The target was transcription elongation factor GreB from the FCB group.

Target sequence: MSRGFVKESDQEEVPLVVPRAPIPNGVTNYVTPNGLEELEEEQKQLIAKREKLKTENAEKNRVQINHIRANLDLLVKRINSAIVIDLENQPKDTVHFGATVTICMEDDSDEQHYQIVGVDEADISKNKVSFLSPIARVLMNKKVGDQFNLKTPKSDRAMKVKAIE

Starting minibinder: MLTIDDVMDVYGALSREGLELFLKAKKSGKSDKEIAEELIKLLKSFKKNKILEEYIEELEEVIKENQ

All structures and binding changes described here were computed, not measured.

Judged against the starting design, the first trial's mutations, V to S at position 10, A to G at position 13 and E to N at position 65, conferred improved predicted binding. Binder V10 had rested on target T152 and P153, whereas serine only grazed P134. G13 formed a new backbone hydrogen bond with target S130, and binder L14 and R16 gained contacts with target V129, D120 and A122. Position 65 stayed clear of the interface. Smaller side chains may have let the first helix settle closer. This design became the reference, the basis for further mutations.

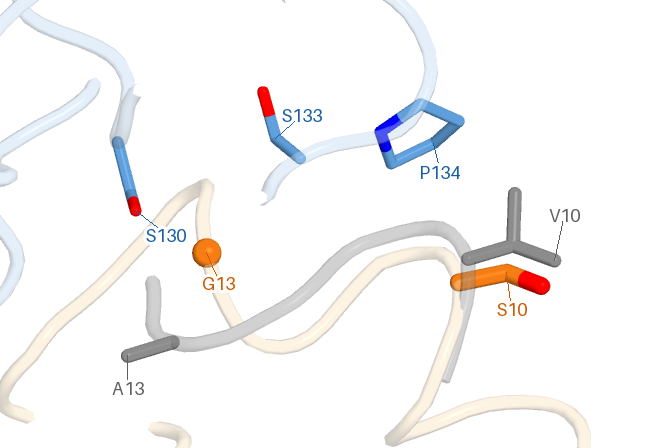
V to S at position 10 and A to G at position 13 near target S130 and P134, the old binder laid onto the new pose, with old side chains gray, new ones orange and target residues blue. These views use one predicted model apiece and draw its polar contacts as dashes; only those that persist from model to model count as bonds in the text.

The binder was next altered by R to H at position 16, L to N at position 23 and I to F at position 51. Its predicted grip loosened, and no reliable pose emerged. Binder R16 had formed a salt bridge with target E42, L23 had lain against P19, and I51 against Y114 and I135. Any of the three changes could have been responsible.

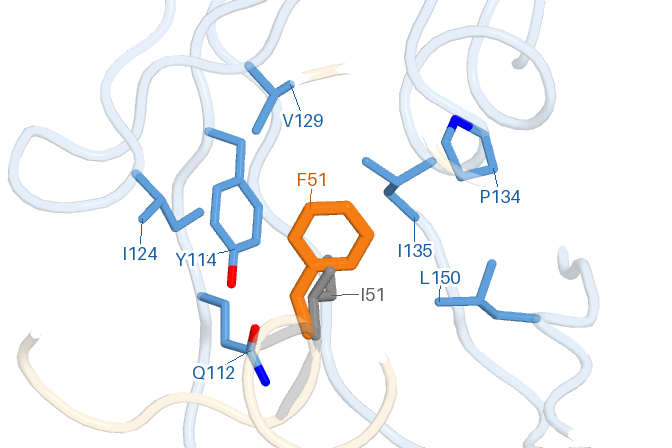
I to F at position 51 near target Y114 and I135, laid onto the reference pose.

The bottom line on L to E at position 23 with S to V at position 28 was essentially unaffected predicted binding, so the reference stayed. Glutamate still met target P19 and added V18, while valine gave up a faint touch on L16. The pose shifted, trading some binder L14 and R16 contacts for others at target R20 and I124. Leucine was evidently not indispensable at position 23.

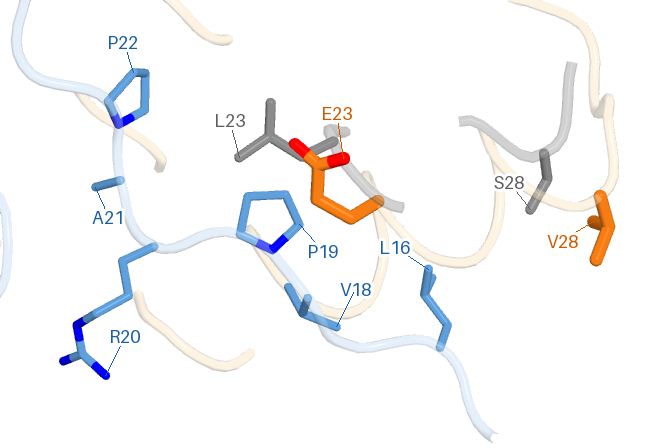
L to E at position 23 and S to V at position 28 beside target L16, V18 and P19.

For this binder, R to H at position 16 with L to K at position 23 greatly hindered predicted binding and left the pose uncertain. Histidine, shorter than arginine and mostly uncharged, would be a poor partner for target E42 and D120, although the lysine could also have contributed.

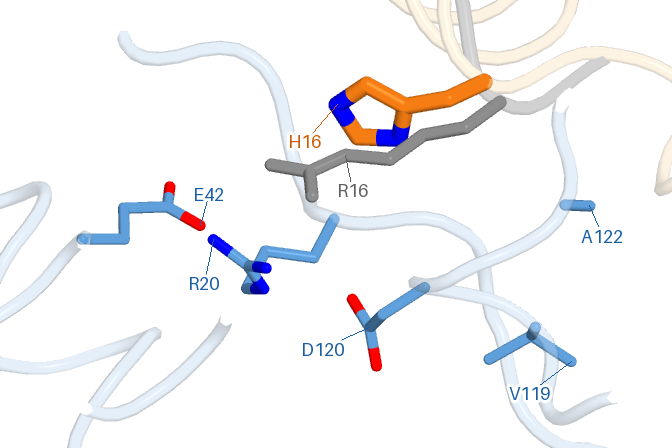
R to H at position 16 near target E42 and D120, laid onto the reference pose.

Against the reference, S to K at position 10 with L to N at position 23 conferred sharply diminished predicted binding, without a dependable pose. Lysine may have been too long for the space by target P134, and asparagine offered P19 less nonpolar surface.

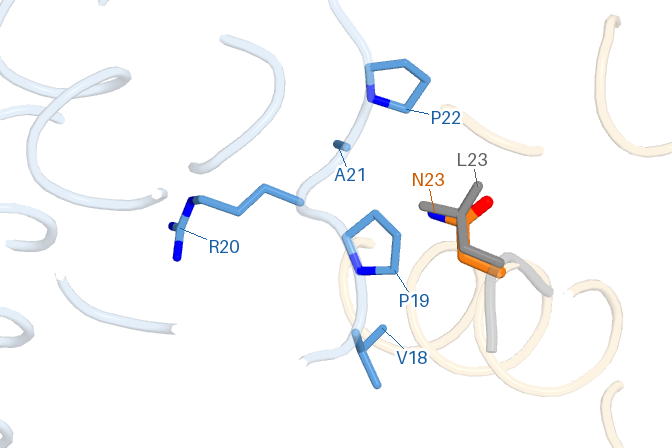
L to N at position 23 beside target V18 and P19.

The sixth trial introduced E to Y at position 20 and N to K at position 49. The predicted grip weakened, and the binder could not be placed reliably. Binder E20 had only skimmed target V18 through A21, and N49 had brushed Q112, Y114 and I124. Such light contacts did not explain the loss.

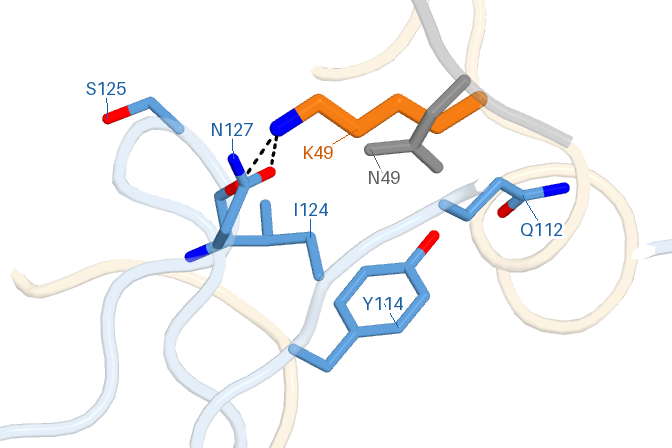
N to K at position 49 near target Q112, Y114 and I124.

The verdict on S to K at position 10 with R to H at position 16 was much poorer predicted binding, again with no settled pose. Both mutations had appeared in earlier losses, and pairing them left their separate effects unresolved.

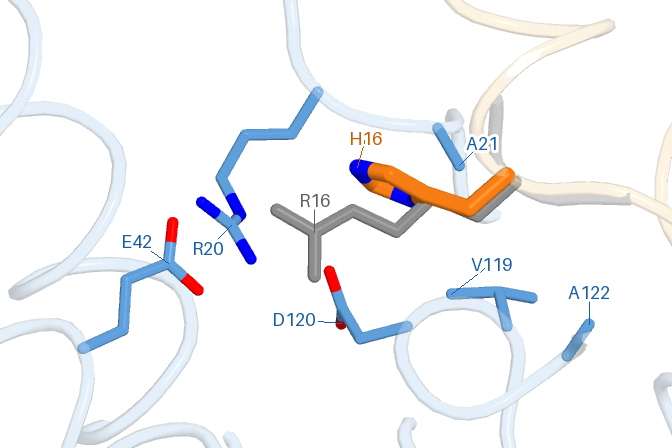
R to H at position 16 near target R20, E42 and D120, laid onto the reference pose.

Together, L to R at position 14, E to K at position 20 and K to E at position 27 severely hindered predicted binding, and no trustworthy pose resulted. Binder L14 had packed against target V129, a nonpolar setting likely to disfavor arginine. Binder K27 had lain on target L16 and hydrogen-bonded to the V17 backbone, a bond glutamate's side chain could not donate.

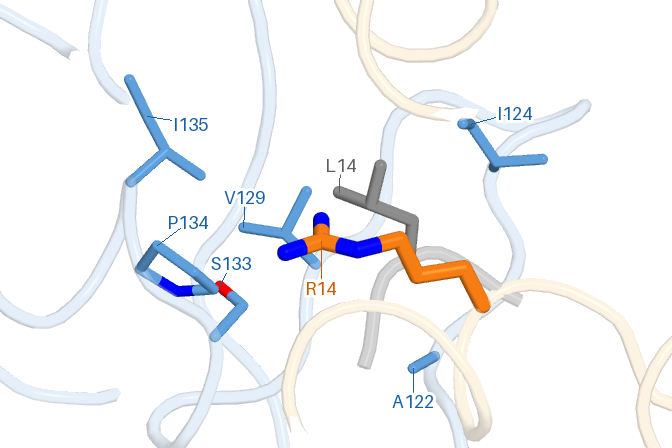
L to R at position 14 among target I124, V129 and I135.

Relative to the reference, R to Q at position 16, E to K at position 20 and K to F at position 24 conferred far weaker predicted binding and an unresolved pose. Glutamine could not preserve the salt bridge to target E42, lysine brought positive charge near target R20, and phenylalanine changed the side chain resting on V18.

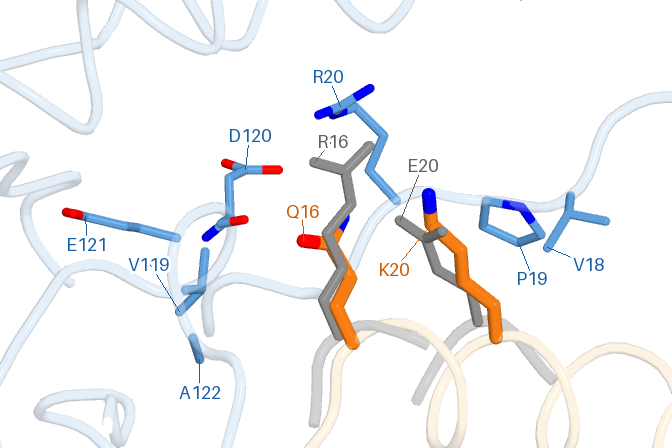
R to Q at position 16 and E to K at position 20 near target R20 and D120.

The binder was then altered by S to H at position 10 and N to I at position 49. Its predicted hold slackened, and its placement became uncertain. Histidine may have crowded target P134, while isoleucine removed a polar group near target Y114.

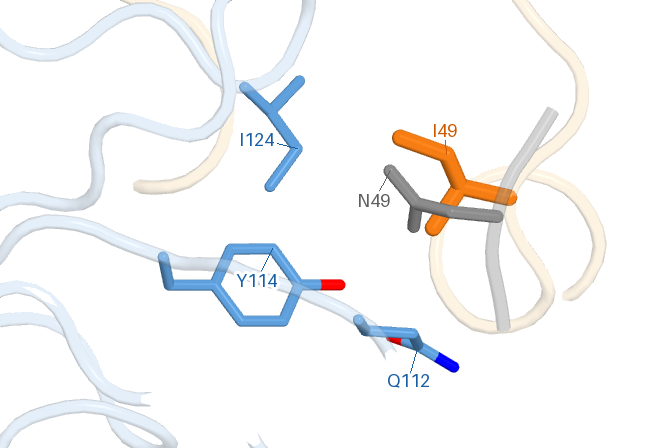
N to I at position 49 near target Q112, Y114 and I124.

The bottom line on G to A at position 12 with E to D at position 58 was greatly improved predicted binding. Binder E58 had touched target P153; the shorter aspartate kept that contact and formed a salt bridge with K154. Binder Y11 also gained packing on P153. Position 12 made no steady contact before or after, but alanine may have stabilized the first helix. Both mutations passed into the new reference.

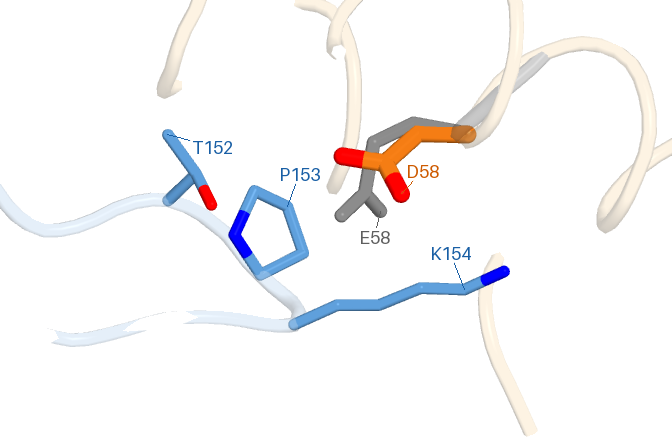
E to D at position 58 beside target P153 and K154, the old binder laid onto the new pose.

For this binder, L to W at position 19 with L to F at position 52 strongly hindered predicted binding, leaving no credible pose. The leucines had rested on target A21 and grazed I124, respectively. Aromatic rings may have been too bulky there, or may have disturbed the binder's own packing.

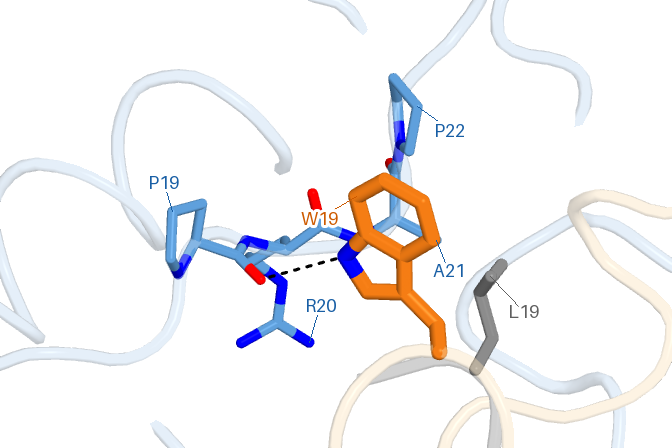
L to W at position 19 near target R20 and A21.

Judged against the reference, S to V at position 10 with D to F at position 58 conferred greatly diminished predicted binding. Serine had by now been touching target P153, but valine found no steady partner. Phenylalanine retained P153 while forfeiting the K154 salt bridge, and binder Y11 lost target T152 and P153.

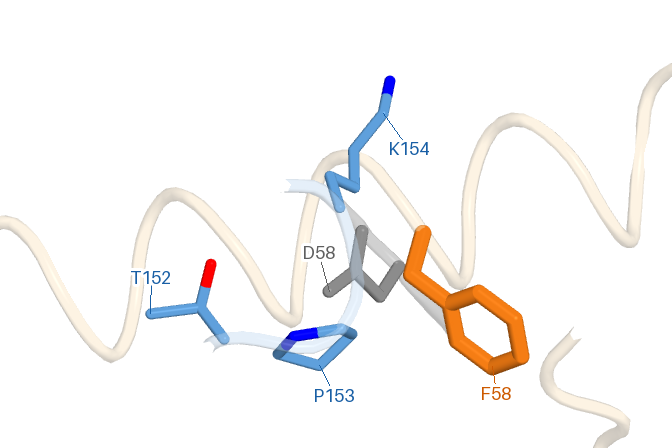
D to F at position 58 beside target P153 and K154.

The next mutations were S to I at position 10 and N to M at position 49. The predicted grip loosened greatly. Both positions kept their partners, target P153 and I124, so their own contacts did not explain the result. Binder Y11 again lost T152 and P153, suggesting that a branched neighbor might displace it.

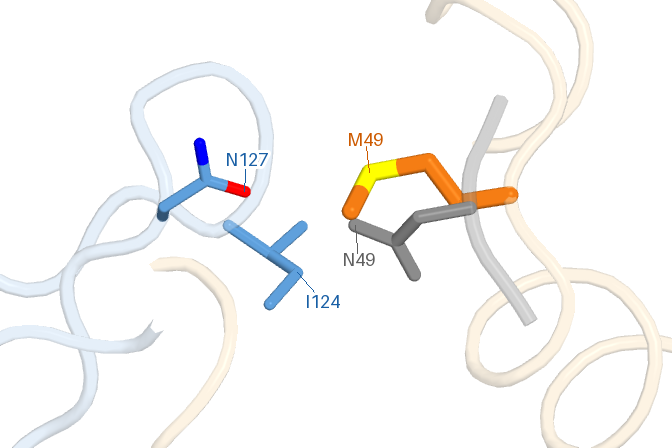
N to M at position 49 near target I124 and N127.

The verdict on Y to W at position 11 with L to F at position 23 was far poorer predicted binding. Tryptophan left target T152 and P153 for P134, while phenylalanine kept P19 and added V18. The pose shifted and the backbone bond from binder G13 to target S130 disappeared, so the larger rings may have unseated the first helix.

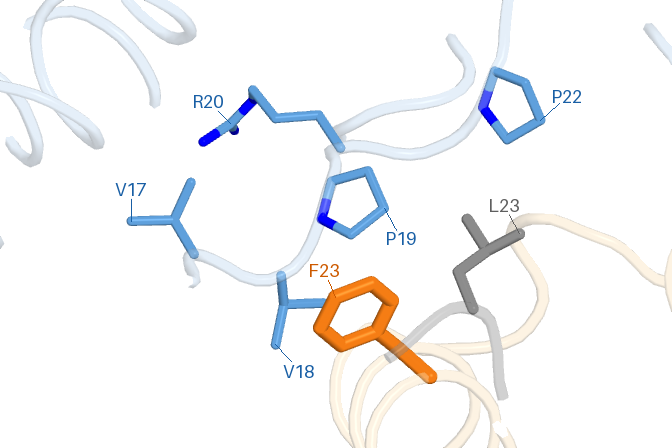
L to F at position 23 beside target V18 and P19.

In combination, Y to F at position 11 and E to M at position 54 greatly hindered predicted binding. Phenylalanine, lacking the hydroxyl, held no steady contact. Methionine spread over target L150, T152, S155 and R157 but gave up the salt bridge to R157, and binder R16 lost contacts with target D120 and A122. The added packing apparently could not compensate.

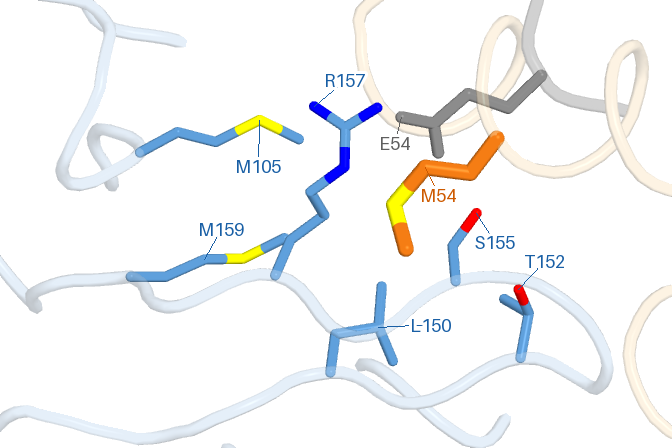
E to M at position 54 among target L150, T152 and R157.

Against the reference, S to K at position 28 with N to D at position 49 conferred improved predicted binding. Lysine reached target L16, which serine had not. Aspartate kept asparagine's contact with target I124 and added a hydrogen bond to Y114, plausibly accepting it from the hydroxyl. This design became the reference.

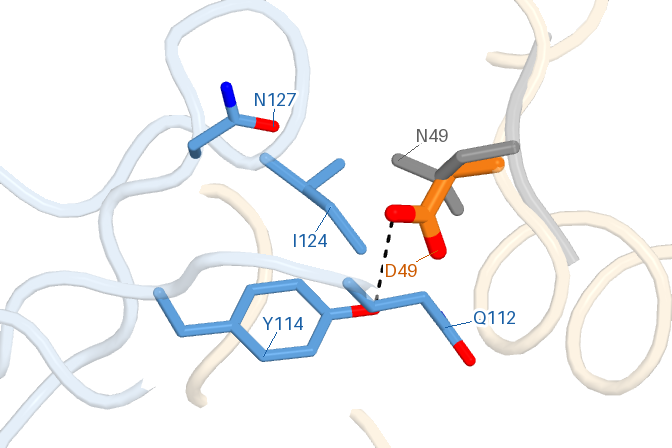
N to D at position 49 beside target Y114 and I124.

The binder was altered by S to Q at position 10 and R to L at position 16. Its predicted grip loosened drastically, with no reliable pose. Leucine could not pair with target E42, and glutamine added bulk beside P153.

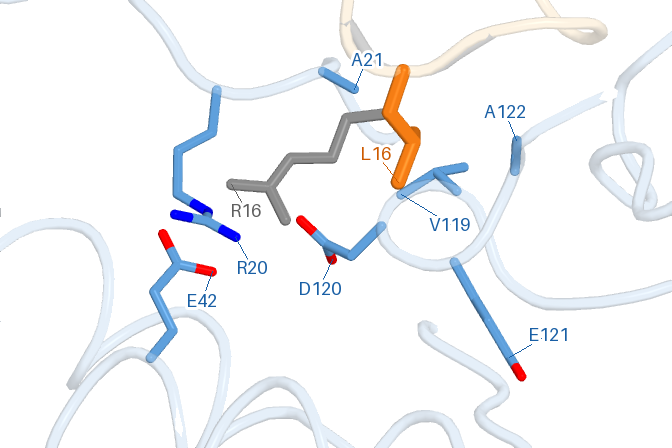
R to L at position 16 near target E42 and D120, laid onto the reference pose.

The best design overall came from trial 17 and combined the mutations of trials 1, 11 and 17. Its interface was modelled confidently, and its predicted binding was far better than the start's.

Final minibinder: MLTIDDVMDSYAGLSREGLELFLKAKKKGKSDKEIAEELIKLLKSFKKDKILEEYIEDLEEVIKNNQ

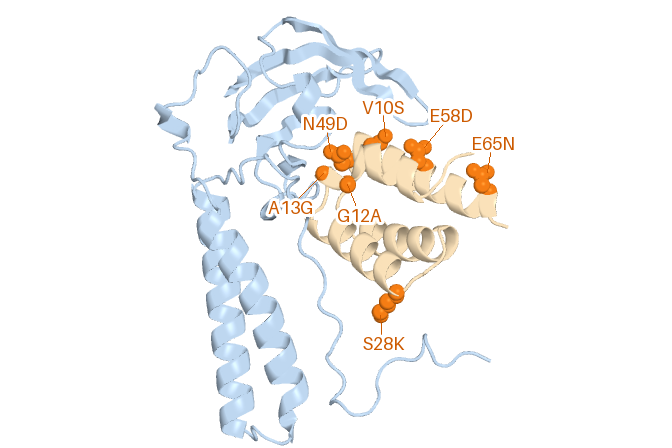
The final complex, with the target pale blue, the binder pale orange and side chains differing from the start as orange spheres.

The predictions favored a closely fitted first helix in the binder: small S10 and aromatic Y11 against target P153, G13 bonded to the S130 backbone, and nonpolar L14 on I124 and V129. They favored binder R16 opposite target E42, despite nearby R20, and acidic side chains at binder positions 49, 54 and 58 facing target Y114, R157 and K154. Binder I51 supplied nonpolar packing on Y114, and K28 reached target L16.

Designs fared worse when they enlarged position 10, replaced Y11 or R16, added aromatic bulk at positions 19, 51 or 52, or exchanged the acids at 54 or 58 for nonpolar residues. Since every trial combined mutations, these preferences remained inferences about individual positions.